The target was a DUF1810 domain-containing protein.

Target sequence: MDDPFDLERFVQAQAGAYDRALAELRAGEKRSHWMWFVFPQVAGLGSSTMAQRYAISGLSEARAYLAHPVLGPRLRACVDAILDIEGRSAHEVFGAPDDLKLRSSLTLFAQASDEPRFTAALARYFGGEEDPRTLARLRDA

Starting antibody Fv, with each chain numbered sequentially: VH: QITLKESGPTLVKPTQTLTLTCTVSGFSLTSYNVHWIRQPPGKALEWLGVIYIDGKTKYNAAFMSRLTITKDNSKNQVVLTMNNMDPVDTATYYCARPGIYIGALAYWGQGTLVTVSS VL: DIQMTQSPSSLSASVGDRVTITCKASQDIMIFLAWYQQKPGKAPKLLIYDASNRHTGVPDRFSGSGYGTDFTFTISSLQPEDIATYFCQQDFSDAMTFGQGTKLEIK

Backbone model:
């Protein structure tokens, strides 16, 4: 059993979308529909089928995601891309409500890792304020 | 074993309100969304709506003025109500559930034929 | 609304034939397409999800492919029990839509 969290669902969703997502982030503006599986958030925050399907169950899955040989590097590249954007807010880059999904996703992975990029992105775009809904879900898990 | 079963009247008159109940077993309505789909005889499937785990709903725009979906999590029941029935609404009505990791409708009820005629 | 256009509407083939059915979406739905089999008087049965993944218990002769707007469903070697209507469905949106179906008959 090599994939206990079925992380393959993210690999399959990203196969045709990742390059576009990274290019849009490097250009400073999200233009297409990839938020659910490029910046995933903890379970319980969204009700749509996509939000439920690509929800991260907790810290164990988030750590597995970061350790994944494909997904981990992709997430880091996307976070590094948004850290390189100058003079634009999360709302200007992502729009509503995807800006709030970004905060939730960065909070999740900041809790799953000591890597400075996740807290640096929270500082850059959200004043260092973590998403309290995400923190509450992780405490209950 | 996961099951869904539609029940309710098989014949309604024009202008009457249809009420169908989907009774589920083997899973919790707090963990999975449930969809209603219909199929007129010999025709394509039509999605009617979904009720989410939190009780919010989404409806097909063509039906939203006369369609209501509710549920009772403790009774394992999802209820479809459709007002002002017309003979064109004659169809087999299904409830169905996605797989959490699949998205597609992995589980279907057997369906119930509802005939709308005088 | 995302419209699903399926082709052909009906098809007749011999046992052992390779059967191909296509489905076209009115907009990019990435991989989020399913294929169903429906036998007369029965509920639909999920065969393929996410364009190419066979659902549990589905024989290897059933396959799917595609990305974006153009999708293909294939039965590699038609069997007598495969008489049914086959249809595609997008689940990119919770407002699901279905193809009109392809009625498959055996000569």
């Amino acid at each position: 059993m090599d994939d206990p969290f079925d992380l393959e669902r993210f690999v399959q969703a990203q196969a045709g979308a990742y390059d576009r997502a990274l290019a849009e982030l490097r250009a400073g503006e999200k233009r297409s529909h990839w938020m659910w599986f490029v910046f995933p958030q903890v379970a319980g925050l969204g009700s749509s089928t996509m939000a439920q399907r690509y929800a991260i169950s907790g810290l164990s899955e988030a750590r597995a995601y970061l350790a994944h040989p494909v997904l981990g590097p992709r997430l880091r590249a996307c976070v590094d891309a948004i850290l390189d954007i100058e003079g634009r807010s999360a709302h200007e880059v992502f729009g509503a409500p995807d800006d709030l999904k970004l905060r939730s996703s960065l909070t999740l992975f900041a809790q799953a890792s000591d890597e400075p990029r996740f807290t640096a992105a929270l500082a850059r775009y959200f004043g260092g304020e973590e998403d309290p809904r995400t923190l509450a879900r992780l405490r209950d898990a | 074993q996961i099951t869904l079963k539609e029940s309710g009247p098989t014949l309604v008159k024009p202008t009457q309100t249809l009420t169908l109940t989907c009774t589920v077993s083997g899973f919790s309505l707090t963990s999975y969304n449930v969809h209603w789909i219909r199929q007129p005889p010999g025709k394509a499937l039509e999605w009617l709506g979904v009720i989410y785990i939190d009780g919010k709903t989404k409806y097909n725009a063509a039906f939203m003025s006369r369609l209501t979906i509710t549920k009772d999590n403790s009774k394992n029941q999802v209820v479809l109500t459709m007002n002002n029935m017309d003979p064109v609404d004659t169809a087999t009505y299904y409830c169905a559930r996605p797989g959490i990791y699949i998205g597609a409708l992995a589980y279907w009820g057997q369906g119930t034929l509802v005939t709308v005629s005088s | 609304d995302i419209q699903m256009t399926q082709s052909p509407s009906s098809l007749s083939a011999s046992v052992g034939d390779r059967v191909t059915i296509t489905c076209k979406a009115s907009q990019d739905i990435m991989i989020f397409l399913a294929w169903y089999q429906q036998k007369p008087g029965k509920a639909p049965k999920l065969l393929i999800y996410d364009a190419s993944n066979r659902h549990t218990g589905v024989p290897d002769r059933f396959s799917g492919s595609g990305y974006g707007t153009d999708f293909t469903f294939t039965i590699s070697s038609l069997q007598p029990e495969d008489i049914a209507t086959y249809f595609c469905q997008q689940d990119f949106s919770d407002a699901m839509t279905f193809g009109q179906g392809t009625k498959l008959e055996i000569k």

All structures and outcomes here were computed predictions, and none was measured in a laboratory.

The first variant, heavy N33H, was predicted to weaken binding greatly relative to the starting design. Heavy Asn33, in CDR-H1, had formed a hydrogen bond with target Gln52, and with histidine there the antibody could no longer be placed reliably on the target. Histidine can also donate and accept hydrogen bonds, but its ring is larger than an amide and may not have fitted the same space.

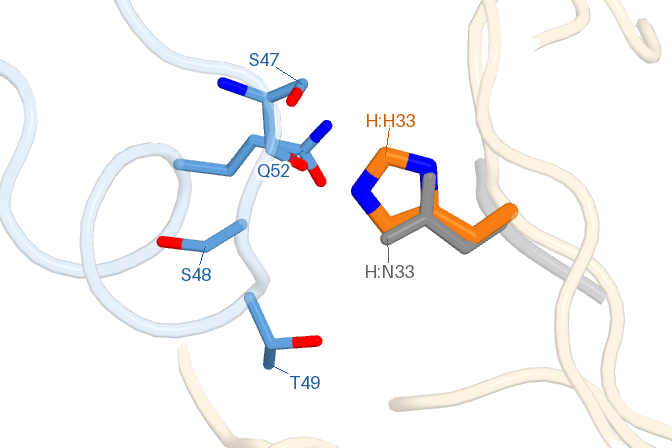
Heavy N33H is shown with target Ser47, Ser48, Thr49 and Gln52, with the old side chain in gray, the new one in orange and the target's residues in blue. These views use one predicted model apiece and draw its polar contacts as dashes; the discussion ignores those that don't recur across predictions.

Heavy I100E, in CDR-H3, was predicted to impair binding. The isoleucine had only grazed target Arg53, and the glutamate variant had no well-defined binding mode. An acid near an arginine might suggest a salt bridge, but such a pair needs suitable geometry to repay the cost of shedding water. The faint original contact did not explain the loss, and the starting design remained the running best.

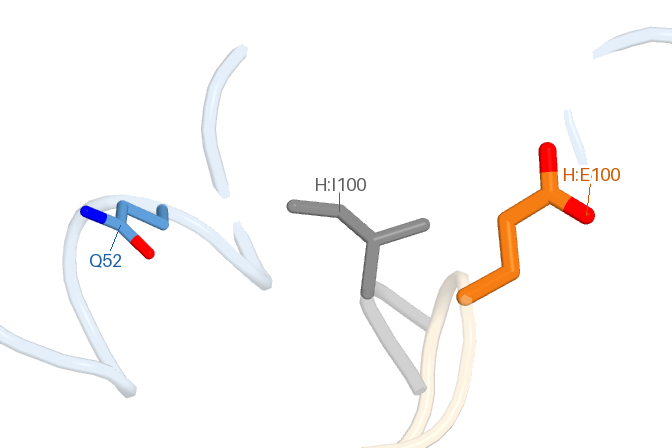
Heavy I100E is shown beside target Gln52.

In CDR-L2, the swap light N53H was predicted to be deleterious. Light Asn53 had made a hydrogen bond to target Gln12, whereas the position of the histidine variant on the target was uncertain. Two amides pair readily because each offers both a donor and an acceptor, and a ring probably could not present those groups at the same distance and angle.

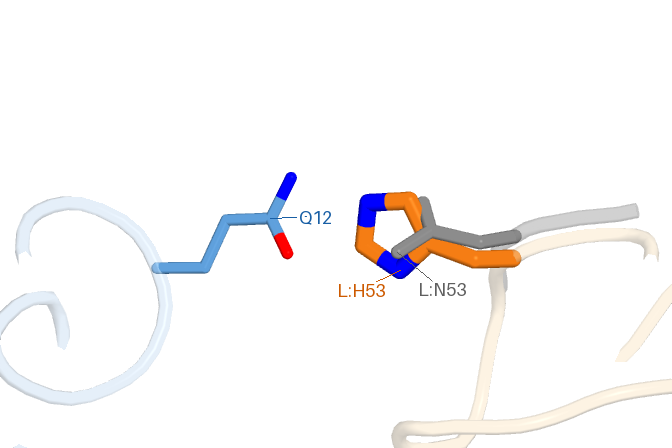
Light N53H is shown beside target Gln12.

Light M30E, in CDR-L1, was predicted to impair binding severely. Light Met30 had rested against target Phe37, a natural pairing of a flexible, sulfur-containing side chain with an aromatic ring. No dependable complex emerged with glutamate. The two side chains are similar in length, so the likely problem was a negative charge next to a nonpolar surface.

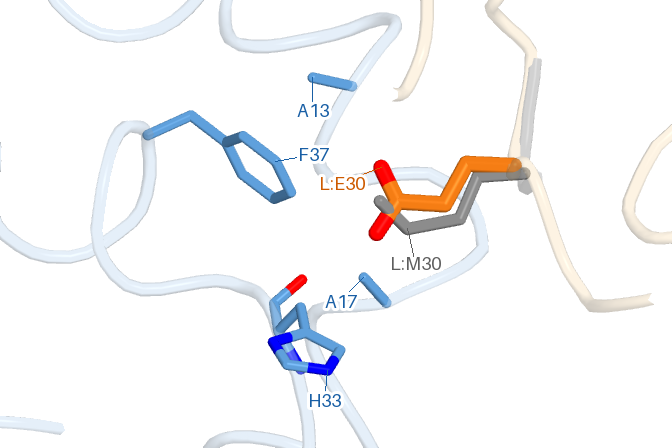
Light M30E is shown with target Ala13, Ala17, His33 and Phe37.

Heavy P98V, near the base of CDR-H3, was predicted to improve binding. The proline had made no consistent contact with the target, while the valine brushed target Thr49. A small branched hydrocarbon suits the methyl group of a threonine, and replacing proline also frees the backbone and restores its amide hydrogen. With so light a contact, the benefit may have come partly from the shape of the loop. This variant became the running best.

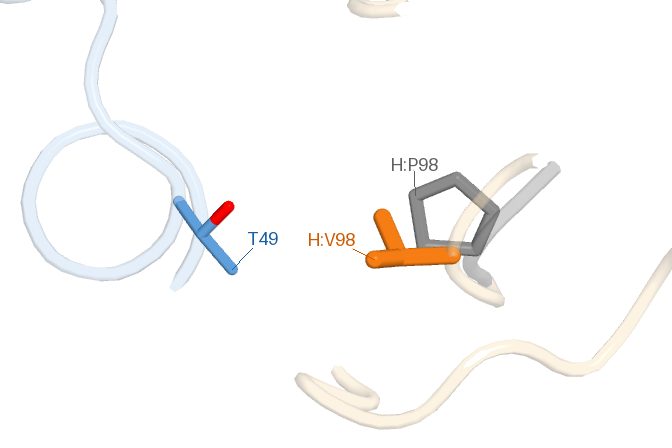
Heavy P98V is shown beside target Thr49.

On that background, light M30L was predicted to weaken binding sharply. Light Met30 had still been lying against target Phe37, but the leucine variant found no convincing placement. Because leucine is also nonpolar, hydrophobicity alone was evidently not enough here. Taken with the glutamate result, this suggested a site that disfavored both charge and branching close to the backbone. Methionine was retained.

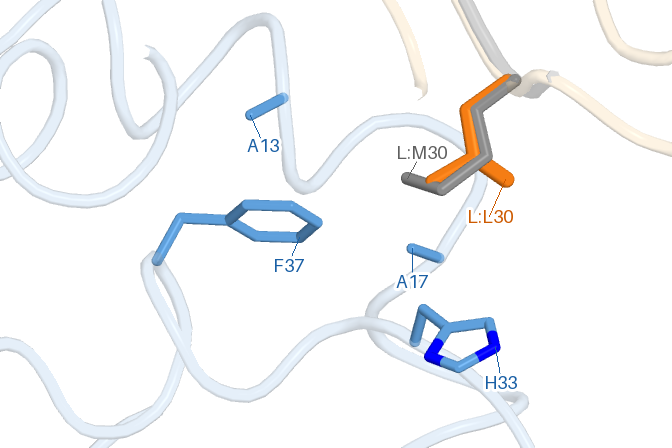
Light M30L is shown with target Ala13, Ala17, His33 and Phe37.

Light D91N, in CDR-L3, was predicted to strengthen binding greatly. Aspartate and asparagine alike made only glancing contact with target Met50, and the changes appeared elsewhere. Heavy Ser31 gained a hydrogen bond from its backbone to target Gln52, as did heavy Ile102 to target Arg53. Meanwhile, light Ile31 stopped packing against target Gln12, and light Asp94 against target Thr49.

The swap removed a charge while nearly preserving shape. One plausible reading is that a carboxylate was costly to bury near a methionine, and that the neutral amide let the antibody settle more favorably. Light D91N joined heavy P98V in the running best.

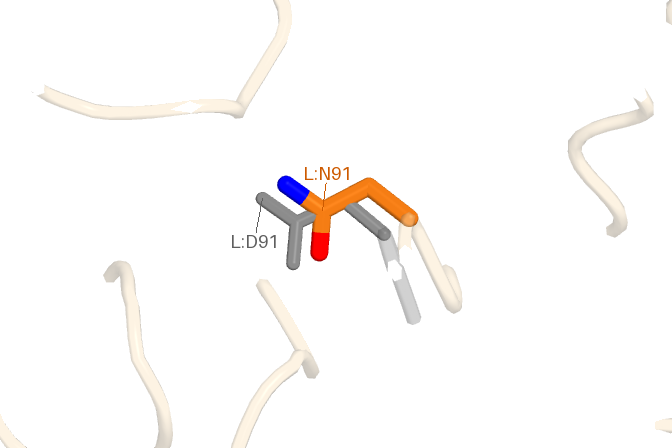
Light D91N is shown with no target residue close enough to be drawn.

The combination heavy N33H + heavy I53L + light F32V was predicted to be highly deleterious. In the running best, heavy Asn33 now formed its hydrogen bond with the backbone of target Ser47, and heavy Ile53 in CDR-H2 leaned on the same serine. Light Phe32 in CDR-L1 nestled against target Phe37, Met50 and Tyr54. The variant gave no trustworthy arrangement from which to read new contacts. Valine was probably too short to cover that hydrophobic patch, but heavy N33H had already been damaging alone, so the blame could not be divided among the swaps.

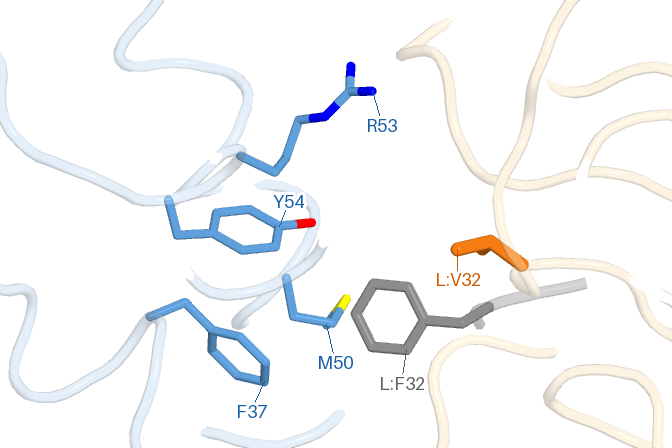
Light F32V is shown with target Phe37, Met50, Arg53 and Tyr54.

With light F92L, in CDR-L3, binding was predicted to weaken substantially. Light Phe92 had packed against target His33 and Trp36, whose rings are good partners for another aromatic group. The leucine kept no stable contact and the antibody shifted on the target. It also lost the backbone hydrogen bond from heavy Ser31 to target Gln52 and the packing of heavy Ile53 against target Ser47. In this sequence context, the ring seemed to help set the orientation of both chains, and the swap was not kept.

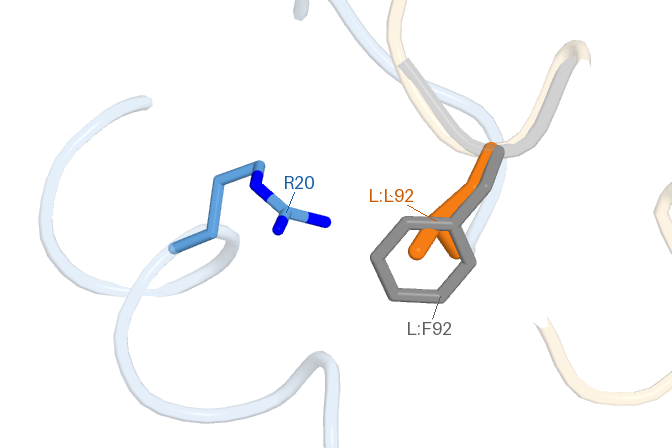
Light F92L is shown in an overlay of the two designs, with target Arg20.

Heavy Y52H + light F32I + light D50G was predicted to impair binding greatly. Heavy Tyr52 in CDR-H2 had covered target Ser47 and Ser48, light Phe32 had occupied the patch of target Phe37, Met50 and Tyr54, and light Asp50 in CDR-L2 had formed a salt bridge with target Arg53. After the swaps, no clear binding mode remained. Shrinking one ring, removing another and deleting a charge partner could each have contributed, but none was tested separately.

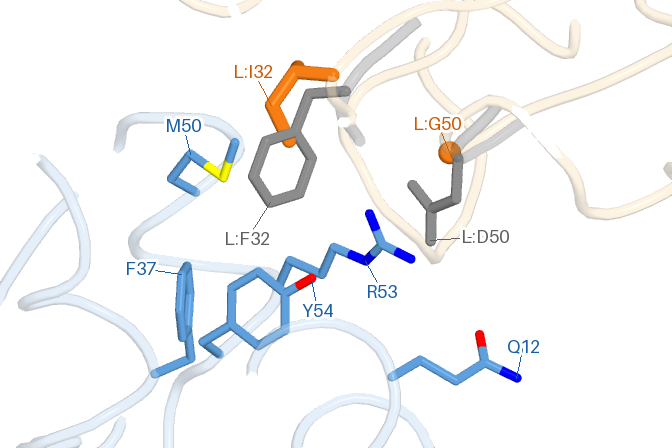
Light F32I + light D50G is shown with target Gln12, Phe37, Met50, Arg53 and Tyr54.

The CDR-L3 swap light D94E was predicted to be strongly deleterious. Light Asp94 had sat against target Ser48 and formed hydrogen bonds with both the backbone and the side chain of target Thr49. Glutamate held none of these contacts, and the antibody moved, again separating heavy Ser31 from target Gln52 and heavy Ile53 from target Ser47. Since the charge was unchanged, length was the probable cause. A short carboxylate is well suited to the exposed backbone at the start of a helix, where target Thr49 lay, and an extra methylene can spoil that fit.

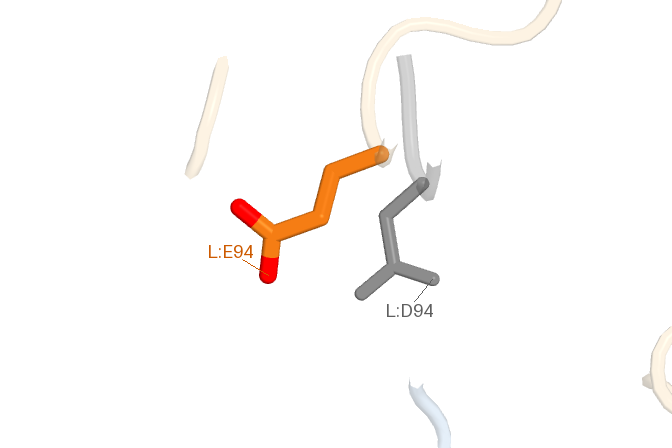
Light D94E is shown in an overlay of the two designs, with no target residue close enough to be drawn.

Heavy I100K + light M30Q + light F92L was predicted to be beneficial. Heavy Ile100 had by now been packing against target Gln52, and the lysine made no lasting contact. At light position 30, methionine's contact with target Phe37 gave way to a hydrogen bond from glutamine to the backbone of target His33. Light Leu92 lay against target His33 and Trp36, as the phenylalanine had.

Glutamine is neutral, flexible and similar to methionine in reach, which may explain why it was accommodated where glutamate and leucine were not. Still, no single swap could be credited. Light F92L had been very damaging alone on the same background, so its effect evidently depended on its companions. All three swaps were carried into the running best.

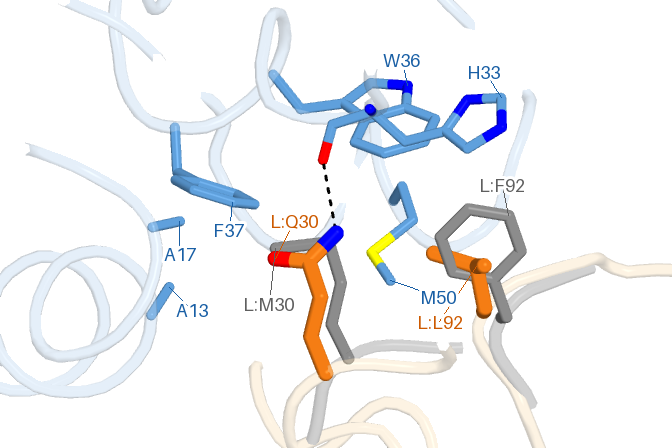
Light M30Q + light F92L is shown with target Ala13, Ala17, His33, Trp36, Phe37 and Met50.

Heavy S31T, in CDR-H1, was predicted to be neutral. Serine and threonine both used their backbone to form a hydrogen bond with target Gln52. A main-chain contact can survive a modest change of side chain, and the added methyl group apparently neither helped nor interfered. The running best kept its serine.

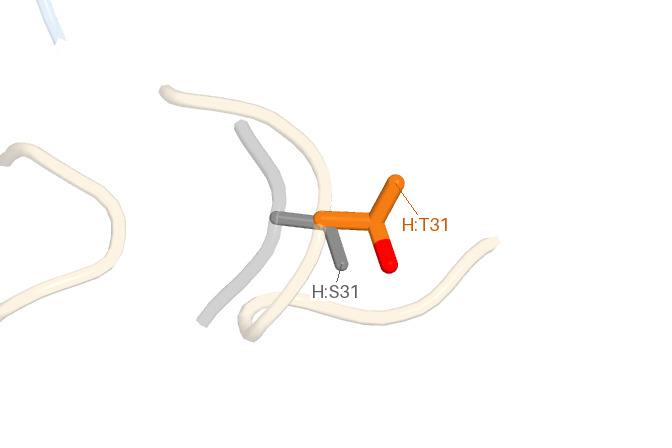
Heavy S31T is shown with no target residue close enough to be drawn.

Light Q30H was predicted to weaken binding severely. Histidine preserved the hydrogen bond that glutamine had made to the backbone of target His33, although heavy Tyr101 in CDR-H3 lost its packing against target Arg9. The local contacts did not account for so large an effect. A rigid ring may have been harder to accommodate than a flexible chain, in keeping with the poor result for leucine, and the swap was dropped.

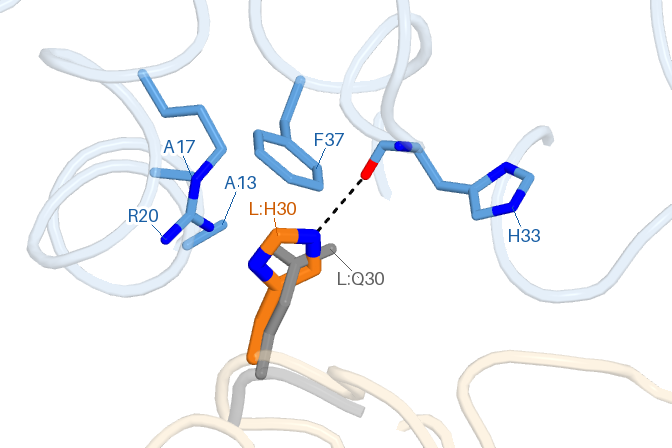
Light Q30H is shown with target Ala13, Ala17, Arg20, His33 and Phe37.

The best design overall therefore carried heavy P98V + heavy I100K + light M30Q + light D91N + light F92L. It was predicted to bind much more strongly than the starting antibody, and its interface was modelled with confidence.

Final sequence: VH: QITLKESGPTLVKPTQTLTLTCTVSGFSLTSYNVHWIRQPPGKALEWLGVIYIDGKTKYNAAFMSRLTITKDNSKNQVVLTMNNMDPVDTATYYCARVGKYIGALAYWGQGTLVTVSS VL: DIQMTQSPSSLSASVGDRVTITCKASQDIQIFLAWYQQKPGKAPKLLIYDASNRHTGVPDRFSGSGYGTDFTFTISSLQPEDIATYFCQQNLSDAMTFGQGTKLEIK

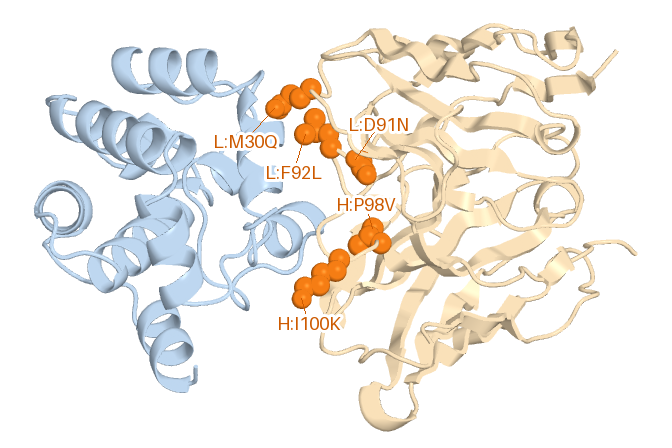
The whole final complex is shown with the target in pale blue, the antibody in pale orange and the side chains that differ from the start as orange spheres.

Taken together, the predictions favored a light chain that met the target's nonpolar surface with hydrophobic side chains and surrounded it with well-placed polar ones. Light Phe32 covered target Phe37, Met50 and Tyr54, while light Asp50 paired with target Arg53, although both were changed only in combinations. Light position 92 faced target His33 and Trp36, accepting phenylalanine or, only alongside other swaps, leucine. Single swaps supported a short acid at light 94 for target Thr49, an amide at light 53 for target Gln12, and a neutral amide in place of an acid at light 91 near target Met50. Light 30 did best with a flexible, uncharged side chain, either methionine or, in the final combination, glutamine.

On the heavy chain, the predictions favored a small amide at position 33 and valine over proline at 98, beside target Thr49. Heavy Tyr52 and Ile53 lay over the loop around target Ser47, and the backbones of heavy Ser31, Tyr101 and Ile102 engaged target Gln52 and Arg53. The rings of heavy Tyr101, against target Asp6, Arg9 and Arg53, and of framework residue light Tyr67, against target Gly16, also contributed contacts but were never varied. The choices predicted to be worth avoiding were acids at light 30, light 91 and heavy 100, histidine in place of the amides at heavy 33, light 30 and light 53, leucine at light 30, and a longer acid at light 94.